Biochemist: The target is a putative 4-hydroxy-4-methyl-2-oxoglutarate aldolase from Burkholderia multivorans: MTFATTDLCDAHEDKLAAGTLRVLQPALRPYGGAARFAGPAATLKVFEDNTLVRAALEQDGGGRVLVVDGGASLRCALVGGNLGALAEKNGWAGIVVHGCVRDAAELRECKVGVLALATHPRKSDKRGAGERDVPVTVLGTRIAPGEWIYADDDGVLVSATSLT

The starting binder is a nanobody: EVQLVESGGGLVQPGGSLRLSCAASGRIISILAMAWYRQAPGKGRELVAGIWERGGTVYADSVKGRFTISRDNAKNTLYLQMNSLRPEDTAVYYCVARVLRPDIIIPGGGRVYEYWGQGTLVTVSS

Computed backbone of the complex, before any changes:
Amino acid sequence: MTFATTDLCDAHEDKLAAGTLRVLQPALRPYGGAARFAGPAATLKVFEDNTLVRAALEQDGGGRVLVVDGGASLRCALVGGNLGALAEKNGWAGIVVHGCVRDAAELRECKVGVLALATHPRKSDKRGAGERDVPVTVLGTRIAPGEWIYADDDGVLVSATSLT
Amino acid sequence: EVQLVESGGGLVQPGGSLRLSCAASGRIISILAMAWYRQAPGKGRELVAGIWERGGTVYADSVKGRFTISRDNAKNTLYLQMNSLRPEDTAVYYCVARVLRPDIIIPGGGRVYEYWGQGTLVTVSS
């Protein structure tokens, strides 16, 4: 099943006007091996701690997109090569990181979407802090658990409902 | 060209209160998140409190119930209300902002930058 974010925007101008379809600010960069991915969001709110990120990716992804709101911190990486491999193994469609990633060469070899603000070579803490299954904010856009992510080379969309 | 200007530090007795402020200025599309960090003598820099653009806060365990982070989005100003101060709160306090700005290399795009203030010293004498 194939989509294009441009086609989705053209077909759903009413949802764009109503705010039930939103376009993320164009500040995320691709690091994963899949340029196109989509799925319902699983959300995490963390701050320089990736314990919950690993815990989420250890579960069956079921074609979901893990949205990690790291508060836009540029001080450490929340996702590295091992977590990219874990996401692929467990059937996640992708990971969207409001923060940094590392191991860019390894992530590029994983057959999942990975979007992030930047890379950082330092790892994050593992203190078990954070919240899961709560609304998060990525580049000024609110994303609730279960909302749909559509990403390709032209951008990232968030929809209250499935568009496919 | 984004500047963070911190104020409100100083000398205070244990049990006292201080309010830190941090004003952000410059070319900004939006401030995505702000935070306070502190660095005590001989120690690493630690998170004190953080605040996301749409609310949502995080606090270090050592300050929960005593410190309150807030922001005034209209003024691009971050605050830290510090109550029941203890000698172990003595540190240089730093304001940090994660700011979305226009990308100078990719026209029409945005880029997230991290800006730090110069720090303000808080001394709690005992």
């Amino acid at each position: 099943m194939t989509f294009a974010t441009t086609d989705l925007c053209d077909a759903h101008e009413d949802k764009l006007a109503a705010g039930t379809l939103r376009v993320l600010q164009p500040a995320l960069r691709p690091y994963g091996g899949a340029a196109r991915f989509a799925g319902p969001a699983a959300t995490l709110k963390v701050f320089e701690d990736n314990t919950l990120v690993r815990a989420a990716l250890e579960q069956d992804g079921g074609g979901r997109v893990l949205v990690v709101d790291g508060g836009a911190s540029l001080r450490c990486a929340l996702v590295g090569g091992n977590l990219g491999a874990l996401a692929e193994k467990n059937g996640w469609a992708g990971i969207v990181v409001h923060g940094c990633v590392r191991d860019a060469a390894e992530l590029r070899e994983c057959k999942v979407g990975v979007l992030a603000l930047a890379t950082h070579p330092r790892k994050s803490d593992k203190r078990g802090a954070g919240e899961r299954d709560v609304p998060v904010t990525v580049l000024g856009t609110r994303i609730a658990p279960g909302e749909w992510i559509y990403a390709d080379d032209d951008g990232v969309l968030v929809s209250a409902t499935s568009l496919t | 060209e984004v500047q963070l200007v911190e104020s409100g530090g100083g000398l205070v007795q244990p049990g006292g209160s201080l309010r830190l402020s941090c004003a952000a200025s410059g070319r900004i599309i939006s401030i995505l998140a702000m935070a306070w960090y502190r660095q005590a003598p001989g120690k690493g820099r630690e998170l004190v409190a953080g605040i996301w653009e749409r609310g949502g806060t995080v606090y270090a365990d050592s300050v929960k119930g005593r410190f309150t982070i807030s922001r005034d989005n209209a003024k691009n100003t971050l605050y830290l209300q510090m109550n029941s101060l203890r000698p172990e709160d003595t540190a240089v306090y730093y304001c940090v902002a994660r700011v979305l700005r226009p990308d100078i290399i990719i026209p029409g795009g945005g880029r997230v930058y991290e800006y730090w203030g110069q720090g303000t010293l808080v001394t709690v004498s005992s």

Where do they meet?

Structural biologist: Across target strands carrying Lys45, Asp69 and Thr137, and loops that include Gln25 to Arg29, Phe47 and Glu48, and Gly70 to Arg75. All three of the nanobody's binding loops, the CDRs, take part, along with some framework. Numbering is sequential along each chain, not by an antibody scheme. Every structure and outcome here is computed, and none has been measured.

Biochemist: Is binding lost with phenylalanine in place of the binder's Val58, glutamine in place of Arg98 and phenylalanine in place of Ile106?

Structural biologist: Yes, predicted binding declines. Arg98 in CDR3 starts out salt-bridged to target Glu48, a pairing neutral glutamine cannot reproduce. But Val58 rests on target Phe47 and Ile106 grazes target Arg29, and with no reliable pose I can't separate the swaps.

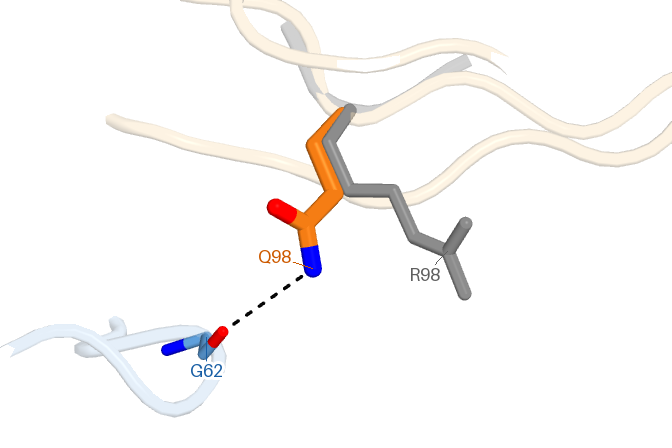
Glutamine in place of Arg98 near target Gly62, with the old side chain gray, the new one orange and the target blue. Each close-up shows one of several predicted models, with close polar atoms joined by dashes; some don't hold up in repeat predictions, and the text doesn't count them.

Biochemist: Would phenylalanine in place of Trp52, arginine in place of Gly109 and asparagine in place of Gly110 tighten or loosen the grip?

Structural biologist: Loosen it, by prediction. Trp52 in CDR2 covers target Lys45, Phe47 and Gly71 and hydrogen-bonds to Asp69, while both CDR3 glycines lie by target Pro26. Phenylalanine cannot donate that bond, but the variant's placement is too uncertain to identify a cause.

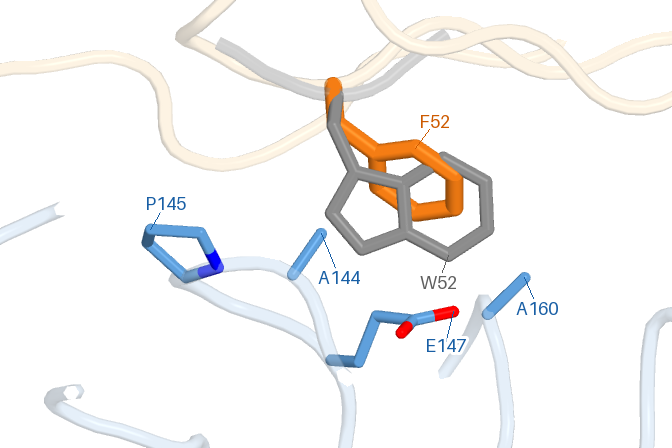
Phenylalanine in place of Trp52, with target Ala144, Pro145 and Glu147.

Biochemist: Does asparagine in place of Gly110 strengthen binding by itself?

Structural biologist: No, modelled binding gets weaker, and no clear pose emerges. Gly110 makes a backbone hydrogen bond with target Pro26, so glycine's flexibility may help this version of the loop settle. The starting design remains the current lead.

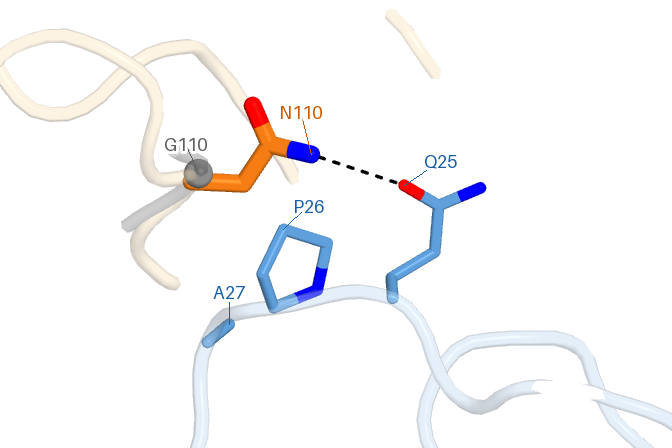
Asparagine in place of Gly110, with target Gln25, Pro26 and Ala27.

Biochemist: Is binding lost with tyrosine in place of Val58, phenylalanine in place of Tyr113 and leucine in place of Glu114?

Structural biologist: Yes, it's expected to decline. Glu114 in CDR3 hydrogen-bonds to the backbone of target Leu74 and lies against Arg75, a polar role leucine cannot fill. The other swaps border target Phe47 and Leu74, though, and no dependable pose shows which matters.

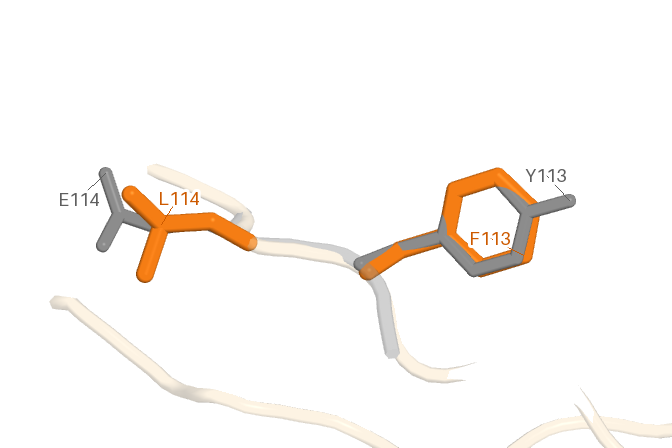
Leucine in place of Glu114 and phenylalanine in place of Tyr113.

Biochemist: Would histidine in place of Trp52, leucine in place of Arg98 and phenylalanine in place of Ile106 tighten or loosen the grip?

Structural biologist: Loosen it, in the model. The variant shrinks the ring over target Phe47 and removes the charge facing target Glu48. Either could hurt, but its docking is unresolved.

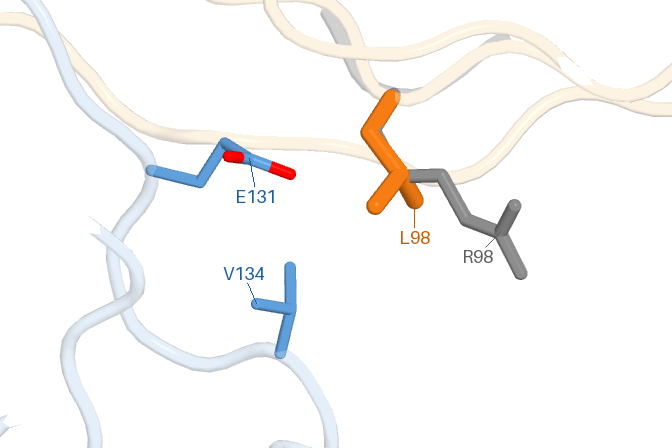
Leucine in place of Arg98, with target Glu131 and Val134.

Biochemist: Does aspartate in place of Arg54 strengthen binding?

Structural biologist: Yes, predicted binding strengthens greatly. This CDR2 arginine touches target Thr137 and hydrogen-bonds to the backbone of Gly140. Aspartate trades those contacts for a salt bridge with target Lys45, suggesting that a negative charge suits the lysine's neighborhood much better than another positive one. This becomes the current lead.

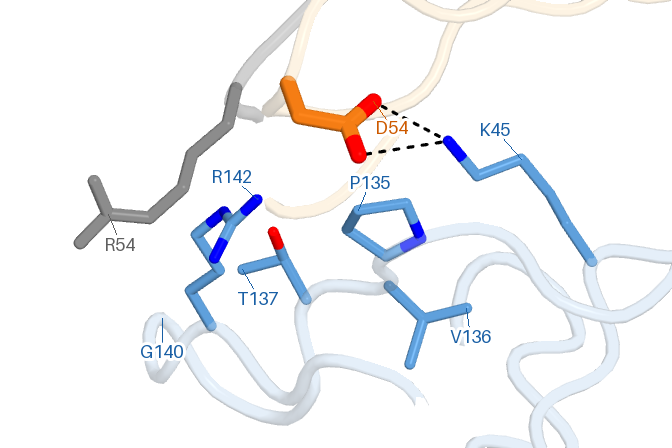
Aspartate in place of Arg54, with target Lys45, Thr137 and Gly140.

Biochemist: Is binding lost with leucine in place of Ala35, leucine in place of Glu53 and threonine in place of Arg98?

Structural biologist: No, it's predicted to be preserved. Threonine gives up the bonds to target Glu48 and Ser73 but nestles against Ala72 and Leu74. In CDR1, Leu35 reaches target Phe47, which alanine hardly meets, while the binder's Leu53 stays peripheral. New packing may offset the lost salt bridge. These swaps aren't kept.

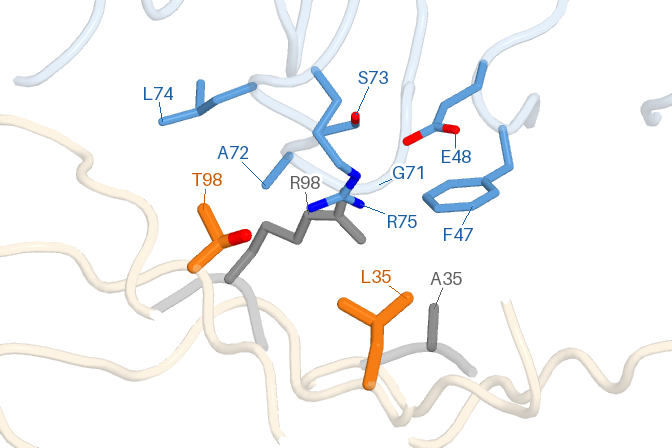
Threonine in place of Arg98 and leucine in place of Ala35, with target Phe47, Glu48, Ala72 and Leu74.

Biochemist: Would isoleucine in place of Arg98 tighten or loosen the grip?

Structural biologist: Loosen it sharply, the prediction says, leaving no convincing pose. Isoleucine cannot replace arginine's bonds to target Glu48 and Ser73. The threonine variant lacks them too, so its accompanying swaps, or threonine's smaller, polar side chain, may explain the difference.

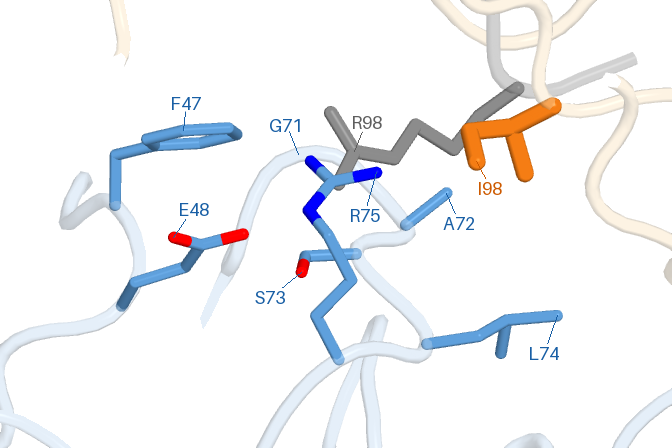
Isoleucine in place of Arg98, with target Glu48, Ala72 and Ser73.

Biochemist: Does binding strengthen with histidine in place of Val58, arginine in place of Gly109 and asparagine in place of Gly110?

Structural biologist: Yes, computed binding strengthens. In the current lead, both glycines only skim the target. Now Arg109 hydrogen-bonds to the backbones of target Pro26 and Leu28, and Asn110 to target Gln25 and the Pro26 backbone. His58 keeps valine's contact with target Phe47. Asparagine alone hurts the starting design, so context seems to matter. All three swaps carry forward together.

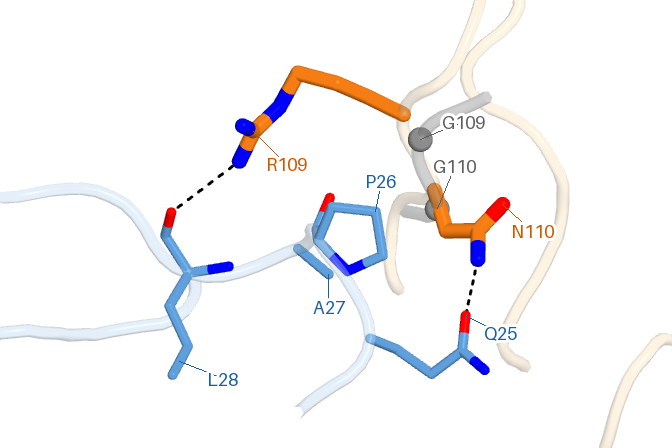
Asparagine in place of Gly110 and arginine in place of Gly109, with target Gln25 through Leu28.

Biochemist: Is binding lost with tyrosine in place of Leu32, leucine in place of Arg98 and methionine in place of Arg109?

Structural biologist: Yes, predicted binding falls steeply. Leu32 in CDR1 fits against target Ala72, His98 and Leu139, where tyrosine may be too bulky. Both arginines also give way to side chains unable to make their polar bonds. Without a trustworthy pose, all three swaps remain suspects.

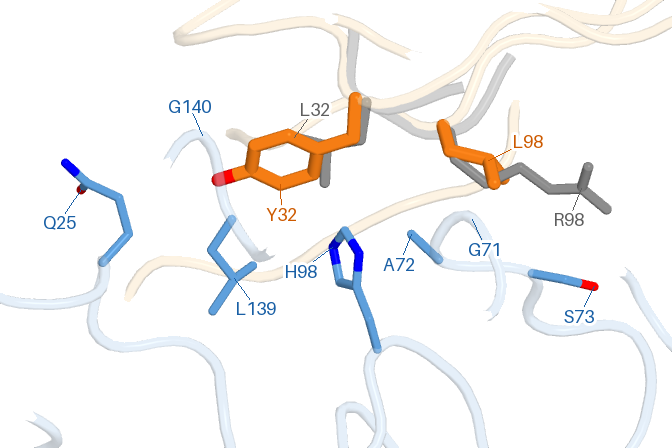
Tyrosine in place of Leu32 and leucine in place of Arg98, with target Ala72, Ser73, His98 and Leu139.

Biochemist: Would serine in place of Ala33, phenylalanine in place of Trp52 and glutamate in place of Ile104 tighten or loosen the grip?

Structural biologist: Tighten it, by prediction. Ser33 in CDR1 keeps alanine's contact with target Gly71 and adds a hydrogen bond to its backbone, a plausible gain for little extra bulk. Phe52 covers tryptophan's patch and meets target Asp69. Position 104 makes no lasting contact either way. No swap is isolated, and the trio enters the current lead.

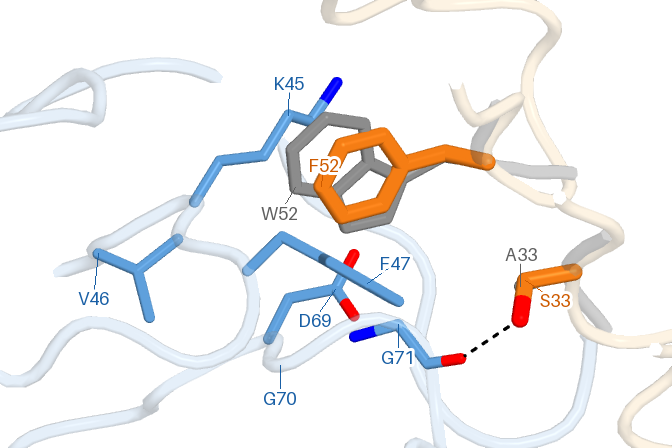
Phenylalanine in place of Trp52 and serine in place of Ala33, with target Lys45, Phe47, Asp69 and Gly71.

Biochemist: Does binding strengthen with alanine in place of Ser33, tryptophan in place of Phe52 and tyrosine in place of Asn110?

Structural biologist: No, modelled binding gets much weaker. Hydrogen bonds to target Gly71 and Gln25 disappear, and the binder's Glu114 leaves target Leu74. The first two swaps restore earlier residues, which casts some suspicion on the bulky tyrosine, although it retains the backbone bond to target Pro26.

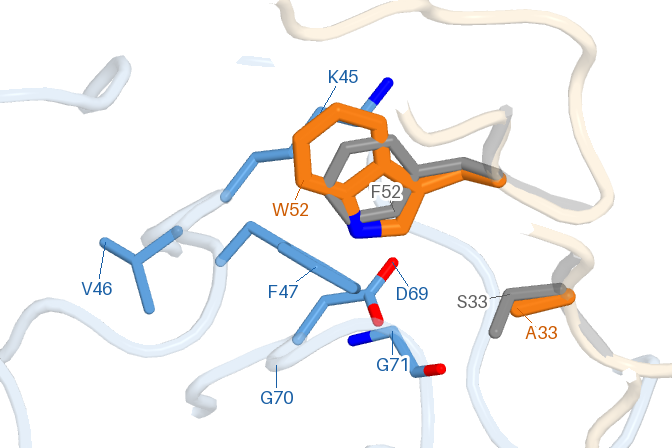
Tryptophan in place of Phe52 and alanine in place of Ser33, with target Lys45, Phe47 and Gly71.

Biochemist: Is binding lost with glutamine in place of Arg101?

Structural biologist: No, it's expected to hold. Neither side chain at this CDR3 position steadily engages the target. Elsewhere, binder Asp103 gains a salt bridge with target Arg29 while binder Glu114 loses target Leu74, perhaps an even trade. The current lead stands.

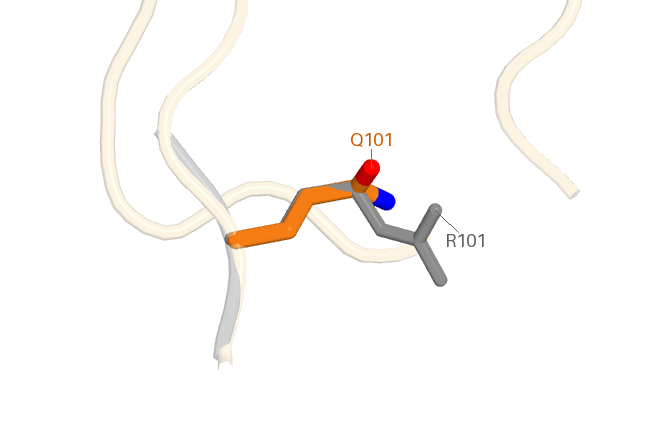
Glutamine in place of the binder's Arg101.

Biochemist: Would leucine in place of Glu53, serine in place of Gly56 and tryptophan in place of Arg109 tighten or loosen the grip?

Structural biologist: Loosen it considerably, in the model. Glu53 and Arg109 hydrogen-bond to the target backbone at Gly140 and Leu28 respectively, while binder Gly56 has no regular partner. Leucine at 53 is tolerated in an earlier combination, so tryptophan may be the larger problem, but there is no settled pose to check.

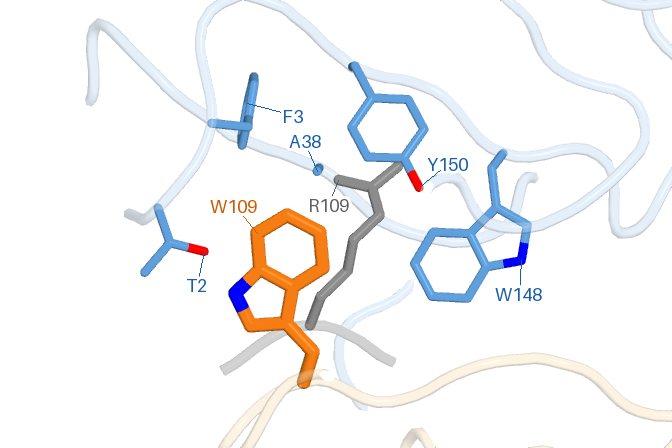
Tryptophan in place of Arg109, with target Phe3, Trp148 and Tyr150.

Biochemist: Does tyrosine in place of Phe52 strengthen binding?

Structural biologist: No, predicted binding gets far weaker, and the pose becomes uncertain. Phe52 sits among target Lys45, Val46, Phe47, Asp69 and Gly71. Tryptophan fits there too, so size alone is a poor explanation. The hydroxyl at the ring's tip may lack room or a bonding partner.

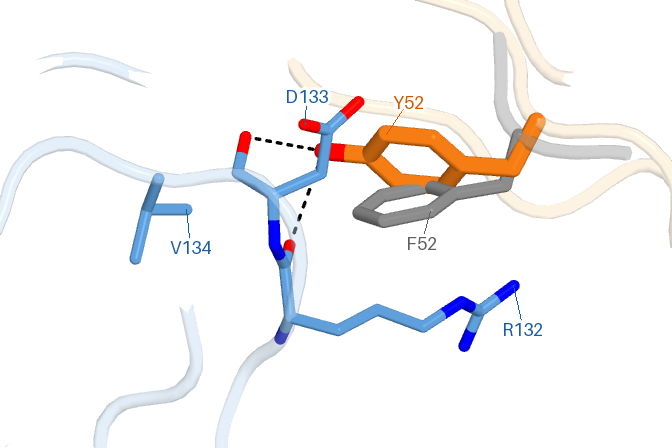
Tyrosine in place of Phe52, with target Arg132, Asp133 and Val134.

Biochemist: Is binding lost with proline in place of Arg101, lysine in place of Arg109 and proline in place of Asn110?

Structural biologist: Probably, though the predicted decline is uncertain. Lys109 and Pro110 merely brush target Arg29, and their predecessors' hydrogen bonds to target Gln25, Pro26 and Leu28 vanish. Position 101 still has no stable contact. Proline restricts the backbone and lacks an amide hydrogen, so CDR3 may be reshaped.

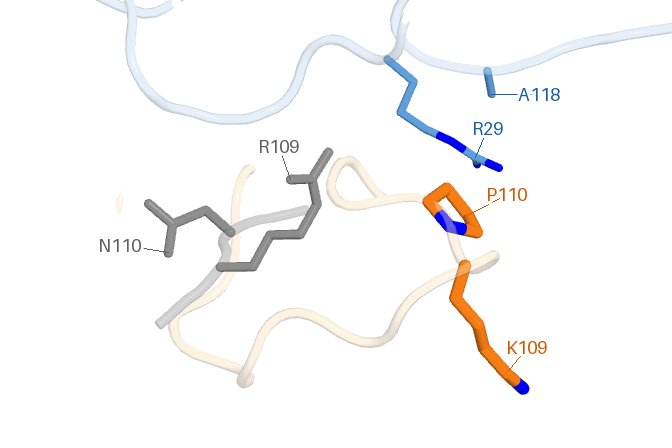
Proline in place of Asn110 and lysine in place of Arg109, with target Arg29 and Ala118.

Biochemist: Would leucine in place of Glu53, isoleucine in place of Val112 and tryptophan in place of Glu114 tighten or loosen the grip?

Structural biologist: Loosen it greatly, as computed. The glutamates bond to the target backbone at Gly140 and Leu74, and Val112 leans on target Leu74 and Leu117. Lost polar contacts or crowding could be responsible, but no credible pose distinguishes them.

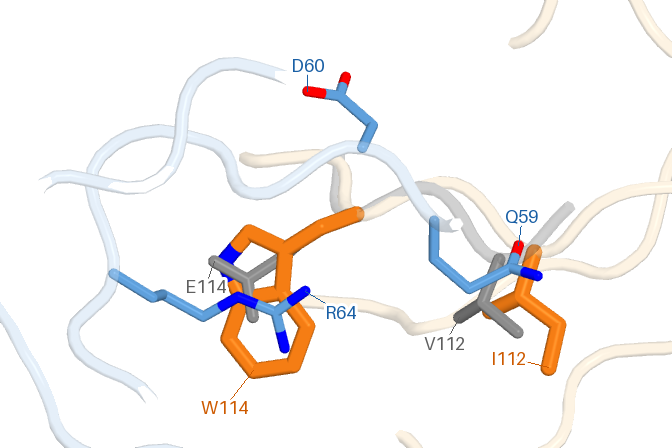
Isoleucine in place of Val112 and tryptophan in place of Glu114, with target Gln59, Asp60 and Arg64.

Biochemist: Does binding strengthen with tryptophan in place of Phe52, valine in place of His58 and glycine in place of Asn110?

Structural biologist: No, predicted binding stays about the same. Trp52 covers much the same patch and hydrogen-bonds to target Asp69, Val58 still meets target Phe47, and Gly110 loses target Gln25 but keeps the Pro26 backbone bond. That hints that Ser33 and Arg109 matter more in the earlier gains, though neither is tested alone. The current lead stays.

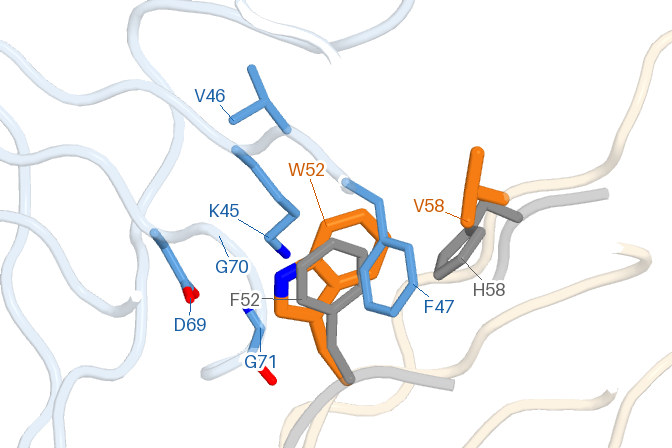
Tryptophan in place of Phe52 and valine in place of His58, with target Lys45, Phe47 and Asp69.

Biochemist: Which design comes out best overall?

Structural biologist: The one carrying Ser33, Phe52, Asp54, His58, Glu104, Arg109 and Asn110, with a confidently modelled interface and far better predicted binding than the start: EVQLVESGGGLVQPGGSLRLSCAASGRIISILSMAWYRQAPGKGRELVAGIFEDGGTHYADSVKGRFTISRDNAKNTLYLQMNSLRPEDTAVYYCVARVLRPDEIIPGRNRVYEYWGQGTLVTVSS

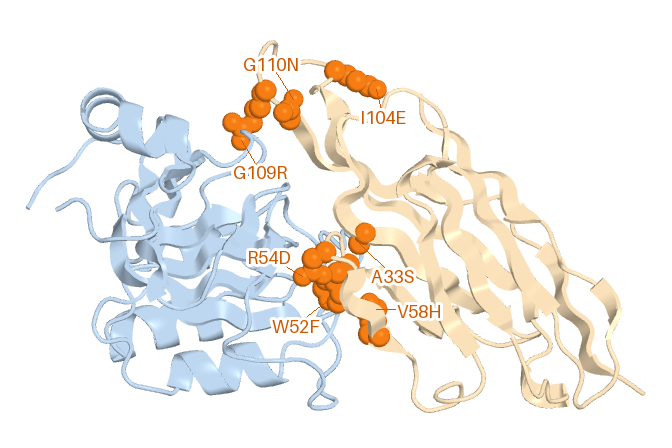
The final complex, with the target pale blue, the binder pale orange and side chains that differ from the start as orange spheres.

Biochemist: So what does this target want from a binder?

Structural biologist: Most clearly, the predictions favor aspartate at binder position 54, facing target Lys45. They also favor phenylalanine or tryptophan at 52 against target Phe47, and arginine at 98 opposite target Glu48, although threonine passes in one combination. With less certainty, since these swaps come in groups, they favor polar side chains that reach the target's backbone: the binder's Ser33, Arg109 and Glu114. Its Leu32 and Val112 supply compact hydrophobic contacts alongside.

They argue against tyrosine at 52 and isoleucine at 98, and more tentatively against bulky aromatics at 32, 109, 110 and 114, or proline at 110.